# Substitutions in a nanobody against a DUF4189 protein

The target was a bacterial DUF4189 domain-containing protein.

Target sequence: MALVVVGVATPATARDNYGAIAYSPDTRAYGYSYDSRSRAHAEKTAMARCRSYGGGCRVVTWFRNACGALALGDYGGYGGAWAGSRAAAERSALQTCAGSSSDCRVVRWACTSR

Starting nanobody, numbered sequentially along its chain: EVQLLESGGGEVQPGGSLRLSCAASGFTFSTRSMSWYRQAPGKQREWVSTISWSGTTYYAESVKGRFTISRDNAKNTLYLQMSSLRAEDTAVYYCATPPPVRLMPPPPGNLLYWGQGTLVTVKP

A model of the two together, with the target as the first chain:
């Protein structure tokens, strides 16, 4: 009796996790994703979540097996960034935001599970 | 303190029209994006439309082409002109605006100031 073996997973792609953060300067809506199977799905999910709170959304960062962060300032500036750790992503987002605003603060971060 | 007061709701036949208003106070209206949300019985609150401080408008797909958002900065008033109304438009409609960034608590989601709502009923 022959056993048909099916389902050799594609290990490298199947193990990568993707995330993204979307934001709208016009509406202040944002959304994020963090354990998507591809960049395209991560961006689509983040955009859909952002658009459920308002229009004018755009992807501000995406990441793979990593962290992203979004920082906003009181005067309309913002920064999206990614890095290998939450702390580094938050610092980079604050630096990006500080280039166009003052009193920036991180309003959202997300990391993939791996 | 931020106050948002919606008005203009009521009963209407399918295909009819209503105009909602939201009187705003307690903040500088002209510098803020303003939104309409709605909540039908037994459903989660959903975004309907936003108008930015500069006048750019955004609509949910379910209302695009039928609803028009506008603002009058001199009167601190937000409007929603609804036309071609359908039974699925029956909901309490809320006016909303985000807080200043310094008051947004990280990390929870999209915090908004809300009005008390105005009921729109589209008869079956």
């Amino acid at each position: 009796m022959a056993l048909v073996v099916v389902g050799v997973a594609t290990p490298a792609t199947a193990r990568d996790n993707y995330g993204a953060i979307a934001y709208s300067p016009d509406t202040r809506a944002y959304g994020y994703s963090y354990d998507s199977r591809s960049r395209a799905h991560a961006e689509k999910t983040a955009m859909a979540r952002c658009r459920s709170y308002g229009g004018g959304c755009r992807v501000v960062t995406w990441f793979r097996n990593a962290c992203g962060a979004l920082a906003l300032g009181d005067y309309g500036g913002y920064g999206g960034a990614w890095a290998g750790s939450r702390a580094a992503a938050e610092r980079s987002a604050l630096q990006t935001c500080a280039g166009s605003s003052s009193d920036c603060r991180v309003v959202r971060w997300a990391c993939t599970s791996r | 303190e931020v106050q948002l007061l919606e008005s203009g709701g009521g009963e209407v036949q399918p295909g009819g029209s209503l105009r909602l208003s939201c009187a705003a106070s307690g903040f500088t209206f002209s510098t803020r994006s303003m939104s309409w949300y709605r909540q039908a019985p037994g459903k989660q609150r959903e975004w309907v439309s936003t108008i930015s401080w500069s006048g750019t408008t955004y609509y949910a797909e379910s209302v695009k082409g039928r609803f028009t958002i506008s603002r009058d900065n001199a009167k601190n008033t937000l409007y929603l002109q609804m036309s071609s109304l359908r039974a699925e438009d029956t909901a309490v409609y809320y006016c909303a605006t985000p807080p200043p960034v310094r008051l947004m608590p990280p990390p929870p989601g999209n915090l908004l100031y809300w009005g008390q709502g105005t009921l729109v009923t589209v008869k079956p």

Every structure and every effect on binding described here was computed, and none was measured in an experiment.

## Round 1: S33→Y

S33→Y, in CDR1, was predicted to diminish binding. The serine had hydrogen-bonded to the backbone of target D26, whereas the tyrosine lay against target R28. New contacts formed with target Y75 and Y53, but binder S52 lost its contact with D26 and binder Y58 its hydrogen bond to it. The larger ring probably disturbed the fit around that aspartate. The starting nanobody remained the working design.

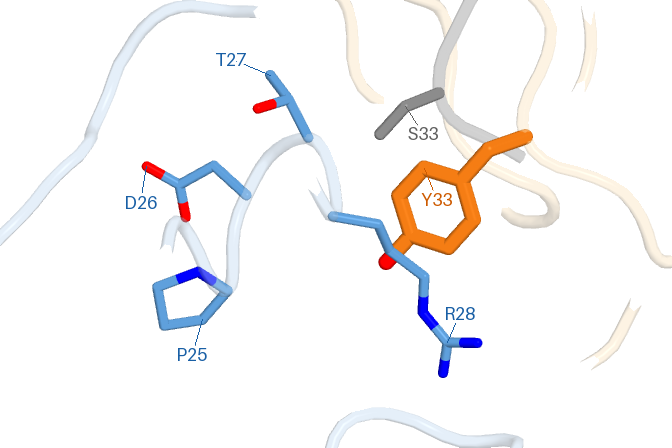
S33→Y beside target P25, D26, T27 and R28, with the old side chain in gray, the new one in orange and target residues in blue. Dashes in these pictures mark polar contacts in a single prediction; the text goes by what most predictions agree on, which may be fewer bonds.

## Round 2: P106→S + P108→G

The CDR3 pair P106→S + P108→G was expected to help. The prolines had only grazed target V107 and Y30, respectively. Binder S106 now hydrogen-bonded to the backbone of target V106, while the G108 backbone bonded to target Y30 and the backbone of target V107. Binder V101 also gained a backbone hydrogen bond to target D74.

Replacing proline frees a backbone NH and loosens the chain, which may have let the loop settle along the target strand. Neither substitution was tested alone, and both entered the working design.

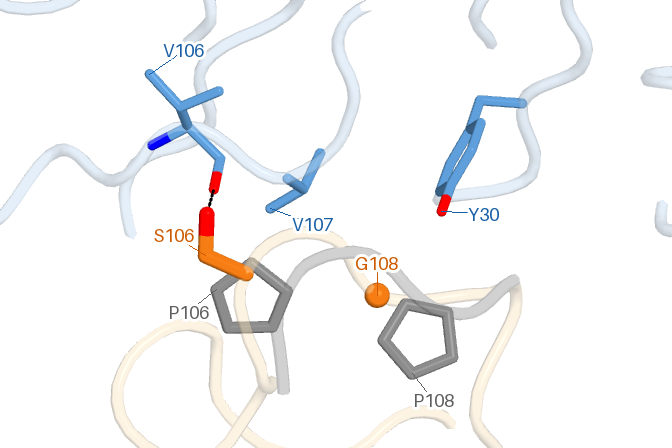
P106→S and P108→G with target Y30, V106 and V107.

## Round 3: S52→L + V101→I + G108→K

With S52→L + V101→I + G108→K, the nanobody was expected to be a much weaker binder. Binder S52 had touched target D26, V101 had rested on target L72, G73, D74 and R105, and G108 had supplied backbone hydrogen bonds. The variant could not be placed reliably on the target. All three side chains grew, so crowding was plausible, but no single one could be blamed. None was kept.

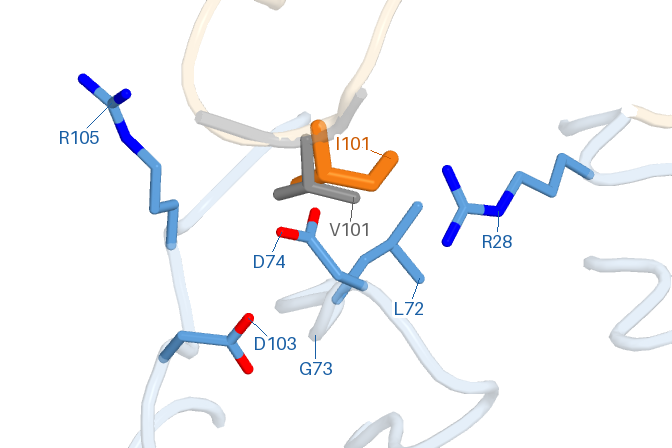
V101→I among target R28, L72, G73, D74 and R105.

## Round 4: P105→G

P105→G was predicted to diminish binding sharply and was dropped. This CDR3 proline had made no consistent contact with the target, yet without it no dependable complex emerged. Contacts did not explain the loss. Possibly the rigid ring had held the loop in a shape that flexible glycine could not maintain.

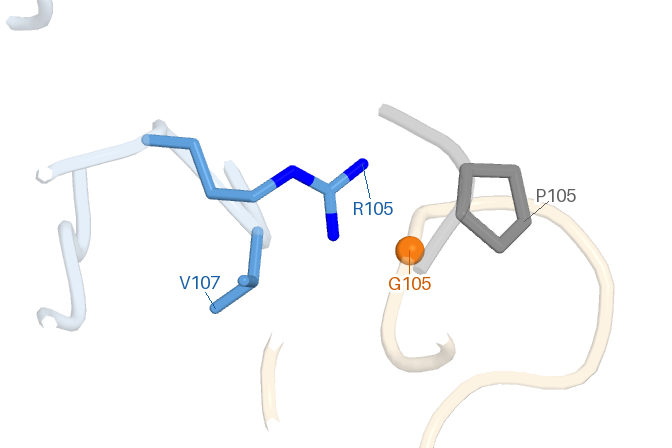
P105→G near target R105 and V107.

## Round 5: T50→I + Y58→H + M104→L

T50→I + Y58→H + M104→L was expected to hurt badly. In CDR2, T50 had leaned on target T27, and Y58 had hydrogen-bonded to target D26 while covering D26, T27, G55 and G56. In CDR3, M104 had engaged target R105 and V107. The variant's binding mode was uncertain, so the cause stayed unresolved, although a smaller histidine might not span both target loops as tyrosine had. The working design was unchanged.

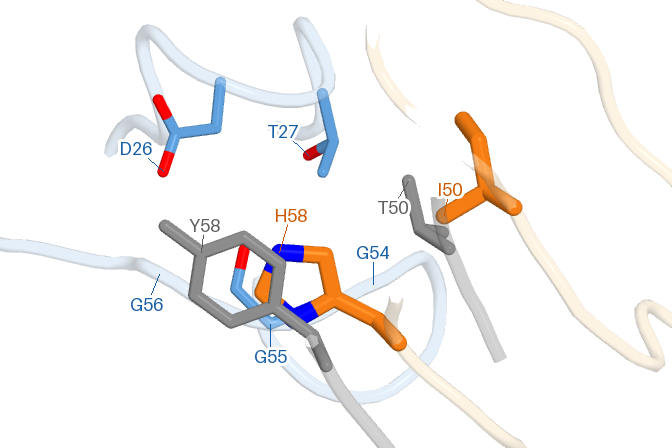
Y58→H and T50→I with target D26, T27, G54, G55 and G56.

## Round 6: Y58→T + P98→K + N110→V

The variant carrying Y58→T + P98→K + N110→V was expected to be a far weaker binder and was discarded. It gave up the Y58 ring, the proline lying against target R28, and the asparagine amide that had bonded to the backbone of target Y30. No trustworthy arrangement was obtained. Placing a lysine near R28 might also have caused charge repulsion, but the effects could not be separated.

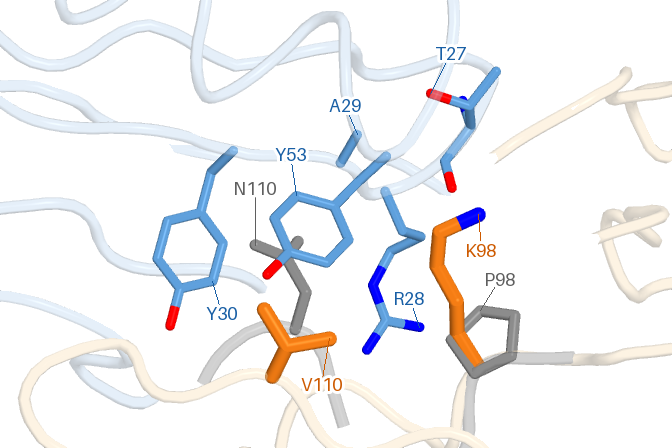
N110→V and P98→K laid onto the earlier design's pose, beside target T27, R28, Y30 and Y53.

## Round 7: Y58→S

On its own, Y58→S was predicted to diminish binding greatly, and the tyrosine stayed. The variant had no well-defined position on the target. Serine retains a hydroxyl but probably could neither reach target D26 nor cover target G55 and G56, where the absence of side chains leaves a surface suited to a flat ring.

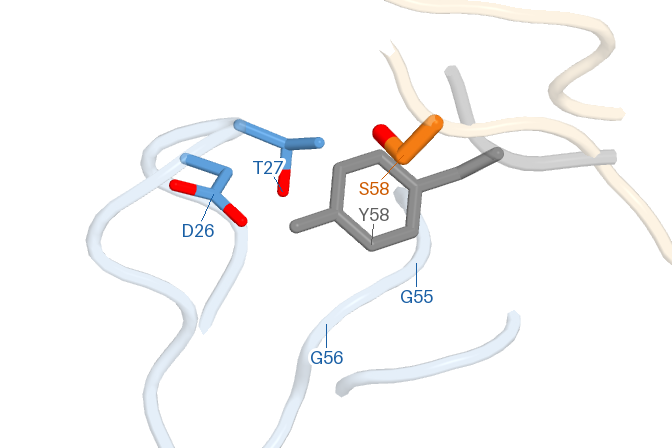
Y58→S facing target D26, T27, G55 and G56.

## Round 8: T31→S + S33→Y

The CDR1 pair T31→S + S33→Y was expected to hurt severely and was not retained. Binder T31 had no stable target contact, and S33 had only brushed target D26 and T27. No reliable complex was modelled. As in round 1, position 33 may have lacked room for tyrosine, though the larger loss could also have reflected T31→S or the altered CDR3.

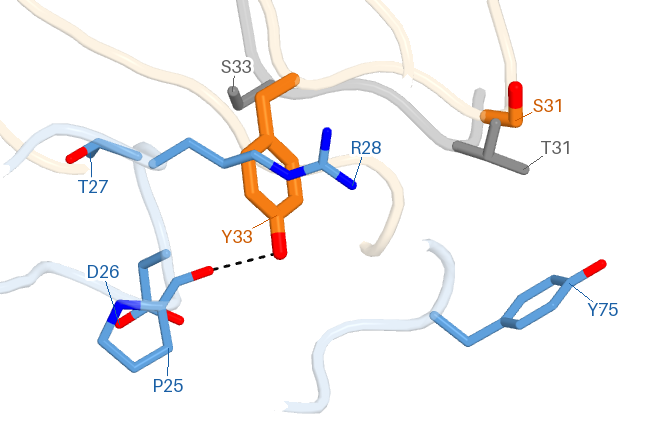
S33→Y and T31→S near target D26, T27, R28 and Y75.

## Round 9: N110→I

N110→I was predicted to diminish binding. Isoleucine preserved the asparagine's contacts with target Y30 and Y53 and added target A29, but its side chain could not hydrogen-bond to the Y30 backbone. Elsewhere, binder S33 bonded to the target D26 backbone and V101 reached target R28, while M104 left target V107. The extra packing apparently did not repay the lost polar contact, and N110 was kept.

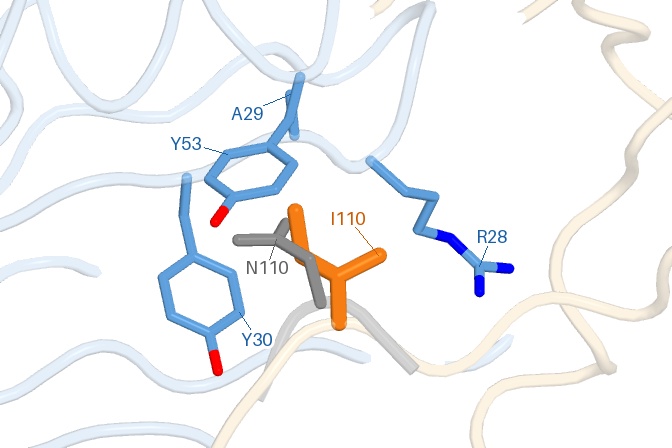
N110→I against target R28, A29, Y30 and Y53.

## Round 10: L111→P

L111→P, late in CDR3, was predicted to boost binding and joined the working design. Neither leucine nor proline touched the target consistently, so contacts offered no explanation. Proline may have restrained the loop in a useful conformation next to binder N110.

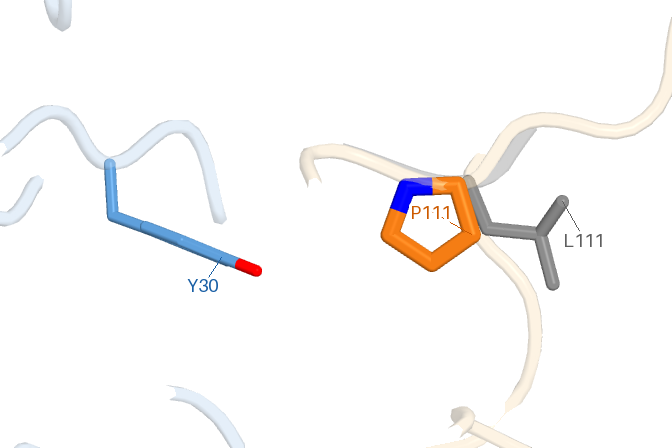
L111→P with target Y30.

## Round 11: W53→S + P99→V + M104→L

With W53→S + P99→V + M104→L, the nanobody was expected to be a stronger binder. In CDR2, W53 had only skimmed target D26, and the serine made no lasting contact. In CDR3, V99 and L104 kept the backbone hydrogen bonds to target R28 and R105, respectively, although leucine lost methionine's packing on target L72 and V107.

Further along, binder S106 gained contact with target R105, P107 met target V106, and G108 paired backbones with V106. Binder Y37 lost its hydrogen bond to target Y53, and V101 lost its packing on target D74 and its bond to R105. CDR3 seemed to have reseated along the strand, though no one substitution could be credited. All three were carried forward.

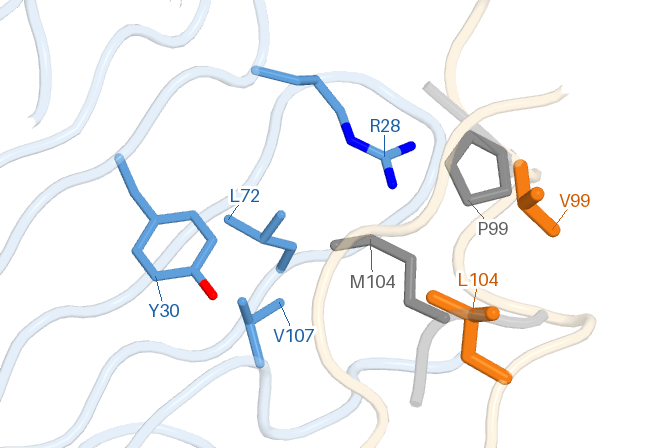
M104→L and P99→V with target R28, Y30, L72 and V107.

## Round 12: R102→W

R102→W was expected to hurt. The CDR3 arginine had formed a salt bridge and a backbone hydrogen bond with target D74. Tryptophan still lay against D74 but offered no charge, and its backbone bonded to target R105 instead. Neighbouring binder V101 lost its own bond to D74 and its packing on R105. The acidic loop appeared to prefer a positive partner, and R102 remained.

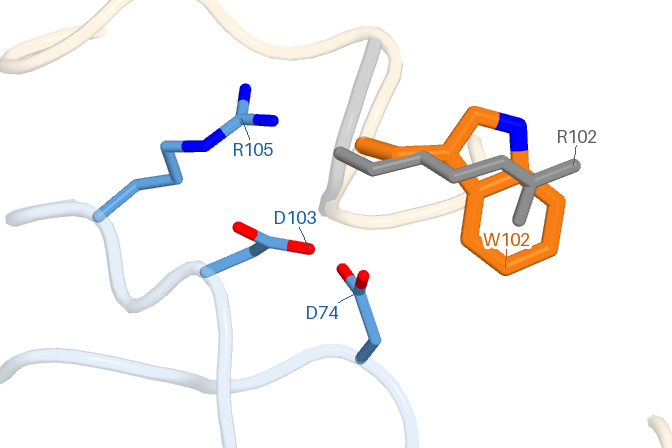
R102→W beside target D74, D103 and R105.

## Round 13: N110→Y

N110→Y was predicted to diminish binding steeply and was rejected. In the working design, the asparagine had hydrogen-bonded to both the backbone and side chain of target R28. Tyrosine bonded instead to the backbone of target Y30 and G31 and lay against target Y30 and Y53. Meanwhile, binder residues 106 to 108 lost the strand contacts gained in round 11, suggesting that accommodating the ring displaced the loop.

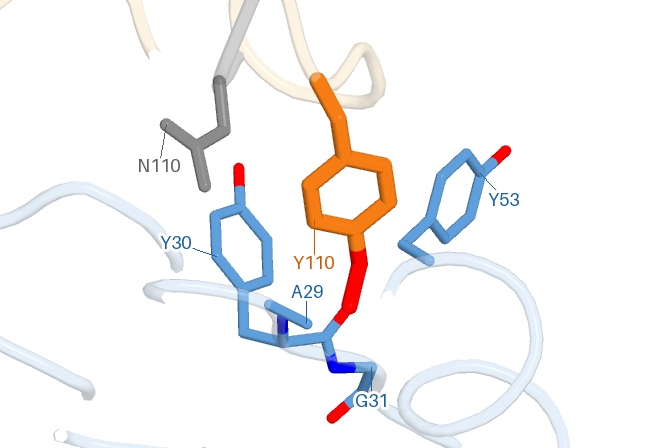
N110→Y with target A29, Y30, G31 and Y53, the old binder laid onto the new pose.

## Round 14: Y58→E + P105→L

Y58→E + P105→L was expected to give a much weaker binder and was set aside. Binder Y58 had still bridged the target's D26 and G55 loops, while P105 had lightly touched target R105 and V106. The variant's placement was too uncertain to interpret. Glutamate would put a negative charge near D26, and leucine would relax the CDR3 backbone, so either could have contributed.

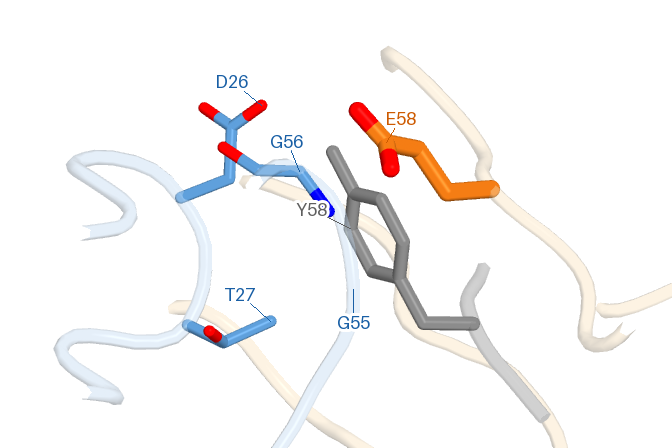
Y58→E facing target D26, T27, G55 and G56.

## Round 15: V99→A + V101→I + P107→S

V99→A + V101→I + P107→S was expected to hurt greatly and was not adopted. Binder A99 kept the backbone bond to target R28, and I101 retained valine's contacts while adding packing on target R28 and D74. However, S107 lost proline's contact with target V106, binder S106 let go of target R105 and V106, and framework W47 left target S52. Release of the strand was a plausible cause, though it could not be traced to one substitution.

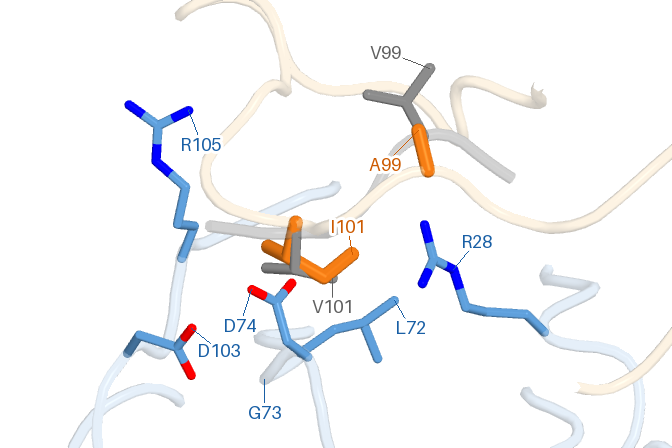
V101→I and V99→A among target R28, L72, G73, D74 and R105.

## Round 16: S52→N + V101→Y + G108→W

S52→N + V101→Y + G108→W was predicted to diminish binding drastically, leaving the working design as it was. Binder S52 had sat against target D26, V101 against target L72, G73 and R105, and G108 against the backbone of target V106. No convincing complex was found. As in round 3, enlarging these three positions together probably overfilled a close fit.

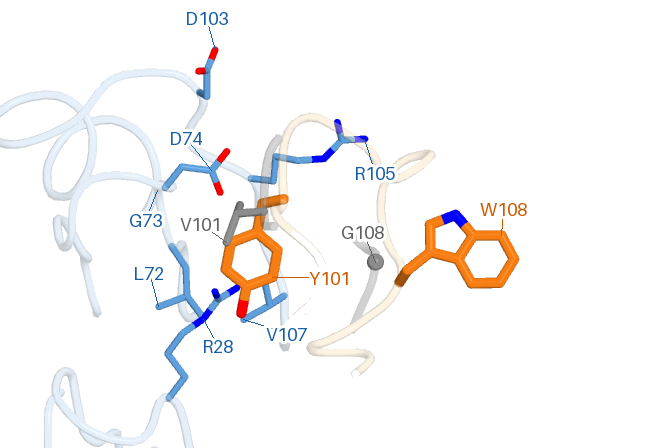
V101→Y and G108→W with target L72, G73, D74, R105 and V107.

## Round 17: S52→I

The S52→I variant was expected to be a weaker binder, so serine was retained. Both side chains touched target D26. Binder S33 gained a hydrogen bond to the D26 backbone, while W47 lost contact with the target's own S52. These shifts gave no clear explanation, although a bulky hydrocarbon may be a poorer neighbour for aspartate than a small hydroxyl.

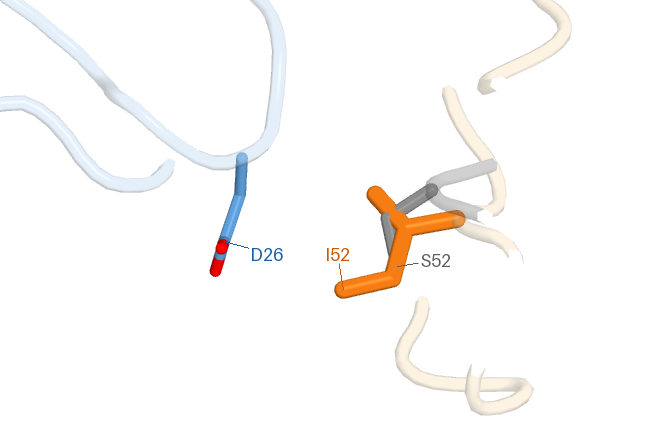
Binder S52→I next to target D26.

## Round 18: P105→L + G108→E

P105→L + G108→E was expected to hurt badly and was not kept. Binder L105 made no persistent contact, and E108 merely grazed target V107 where glycine had paired backbones with target V106. Binder S106 and P107 also lost their hold on the strand. The loop may have needed proline's rigidity, glycine's small size and backbone freedom, or both.

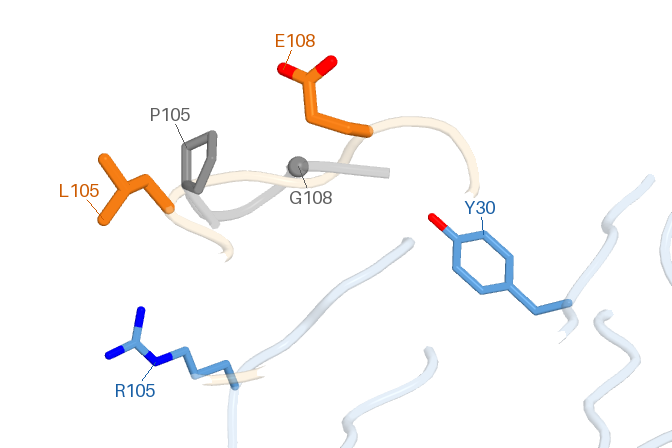
G108→E and P105→L with target Y30 and R105, the old binder laid onto the new pose.

## The final design and what the predictions favor

The best design combined rounds 2, 10 and 11: W53→S + P99→V + M104→L + P106→S + P108→G + L111→P. It was expected to be a far stronger binder than the starting nanobody, and its interface was modelled with confidence.

Final sequence: EVQLLESGGGEVQPGGSLRLSCAASGFTFSTRSMSWYRQAPGKQREWVSTISSSGTTYYAESVKGRFTISRDNAKNTLYLQMSSLRAEDTAVYYCATPVPVRLLPSPGGNPLYWGQGTLVTVKP

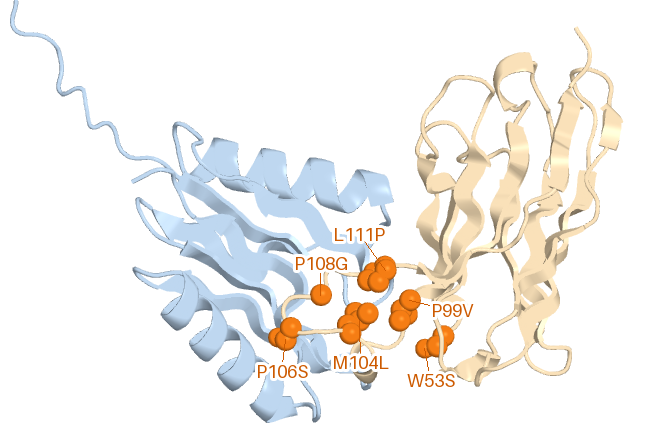
The whole final complex, with the target in pale blue, the binder in pale orange and side chains that differ from the start as orange spheres.

Around target D26, T27 and G54 to G56, the predictions favored tyrosine at binder position 58, supplying both a ring and a hydrogen bond, with small polar serines at 33 and 52. Binder W47 and T50 added packing, though neither was varied alone.

In CDR3, they favored a loop able to lay its backbone against the target. Binder V99 bonded to target R28, and residues 104 to 109 followed the target strand from R105 to V107, with serine at 106 and glycine at 108 preferred as a pair. Binder V101 covered target L72 and G73, a positive R102 matched target D74, and a compact polar N110 served target R28 and Y30. Prolines at binder 105 and 111 were favored despite little contact, perhaps for loop shape.

The predictions argued against shrinking Y58, putting large hydrophobic or aromatic side chains at binder 33, 52, 102 or 110, and combinations that enlarged G108. Above all, they favored preserving the backbone pairing with the target strand over adding contacts elsewhere.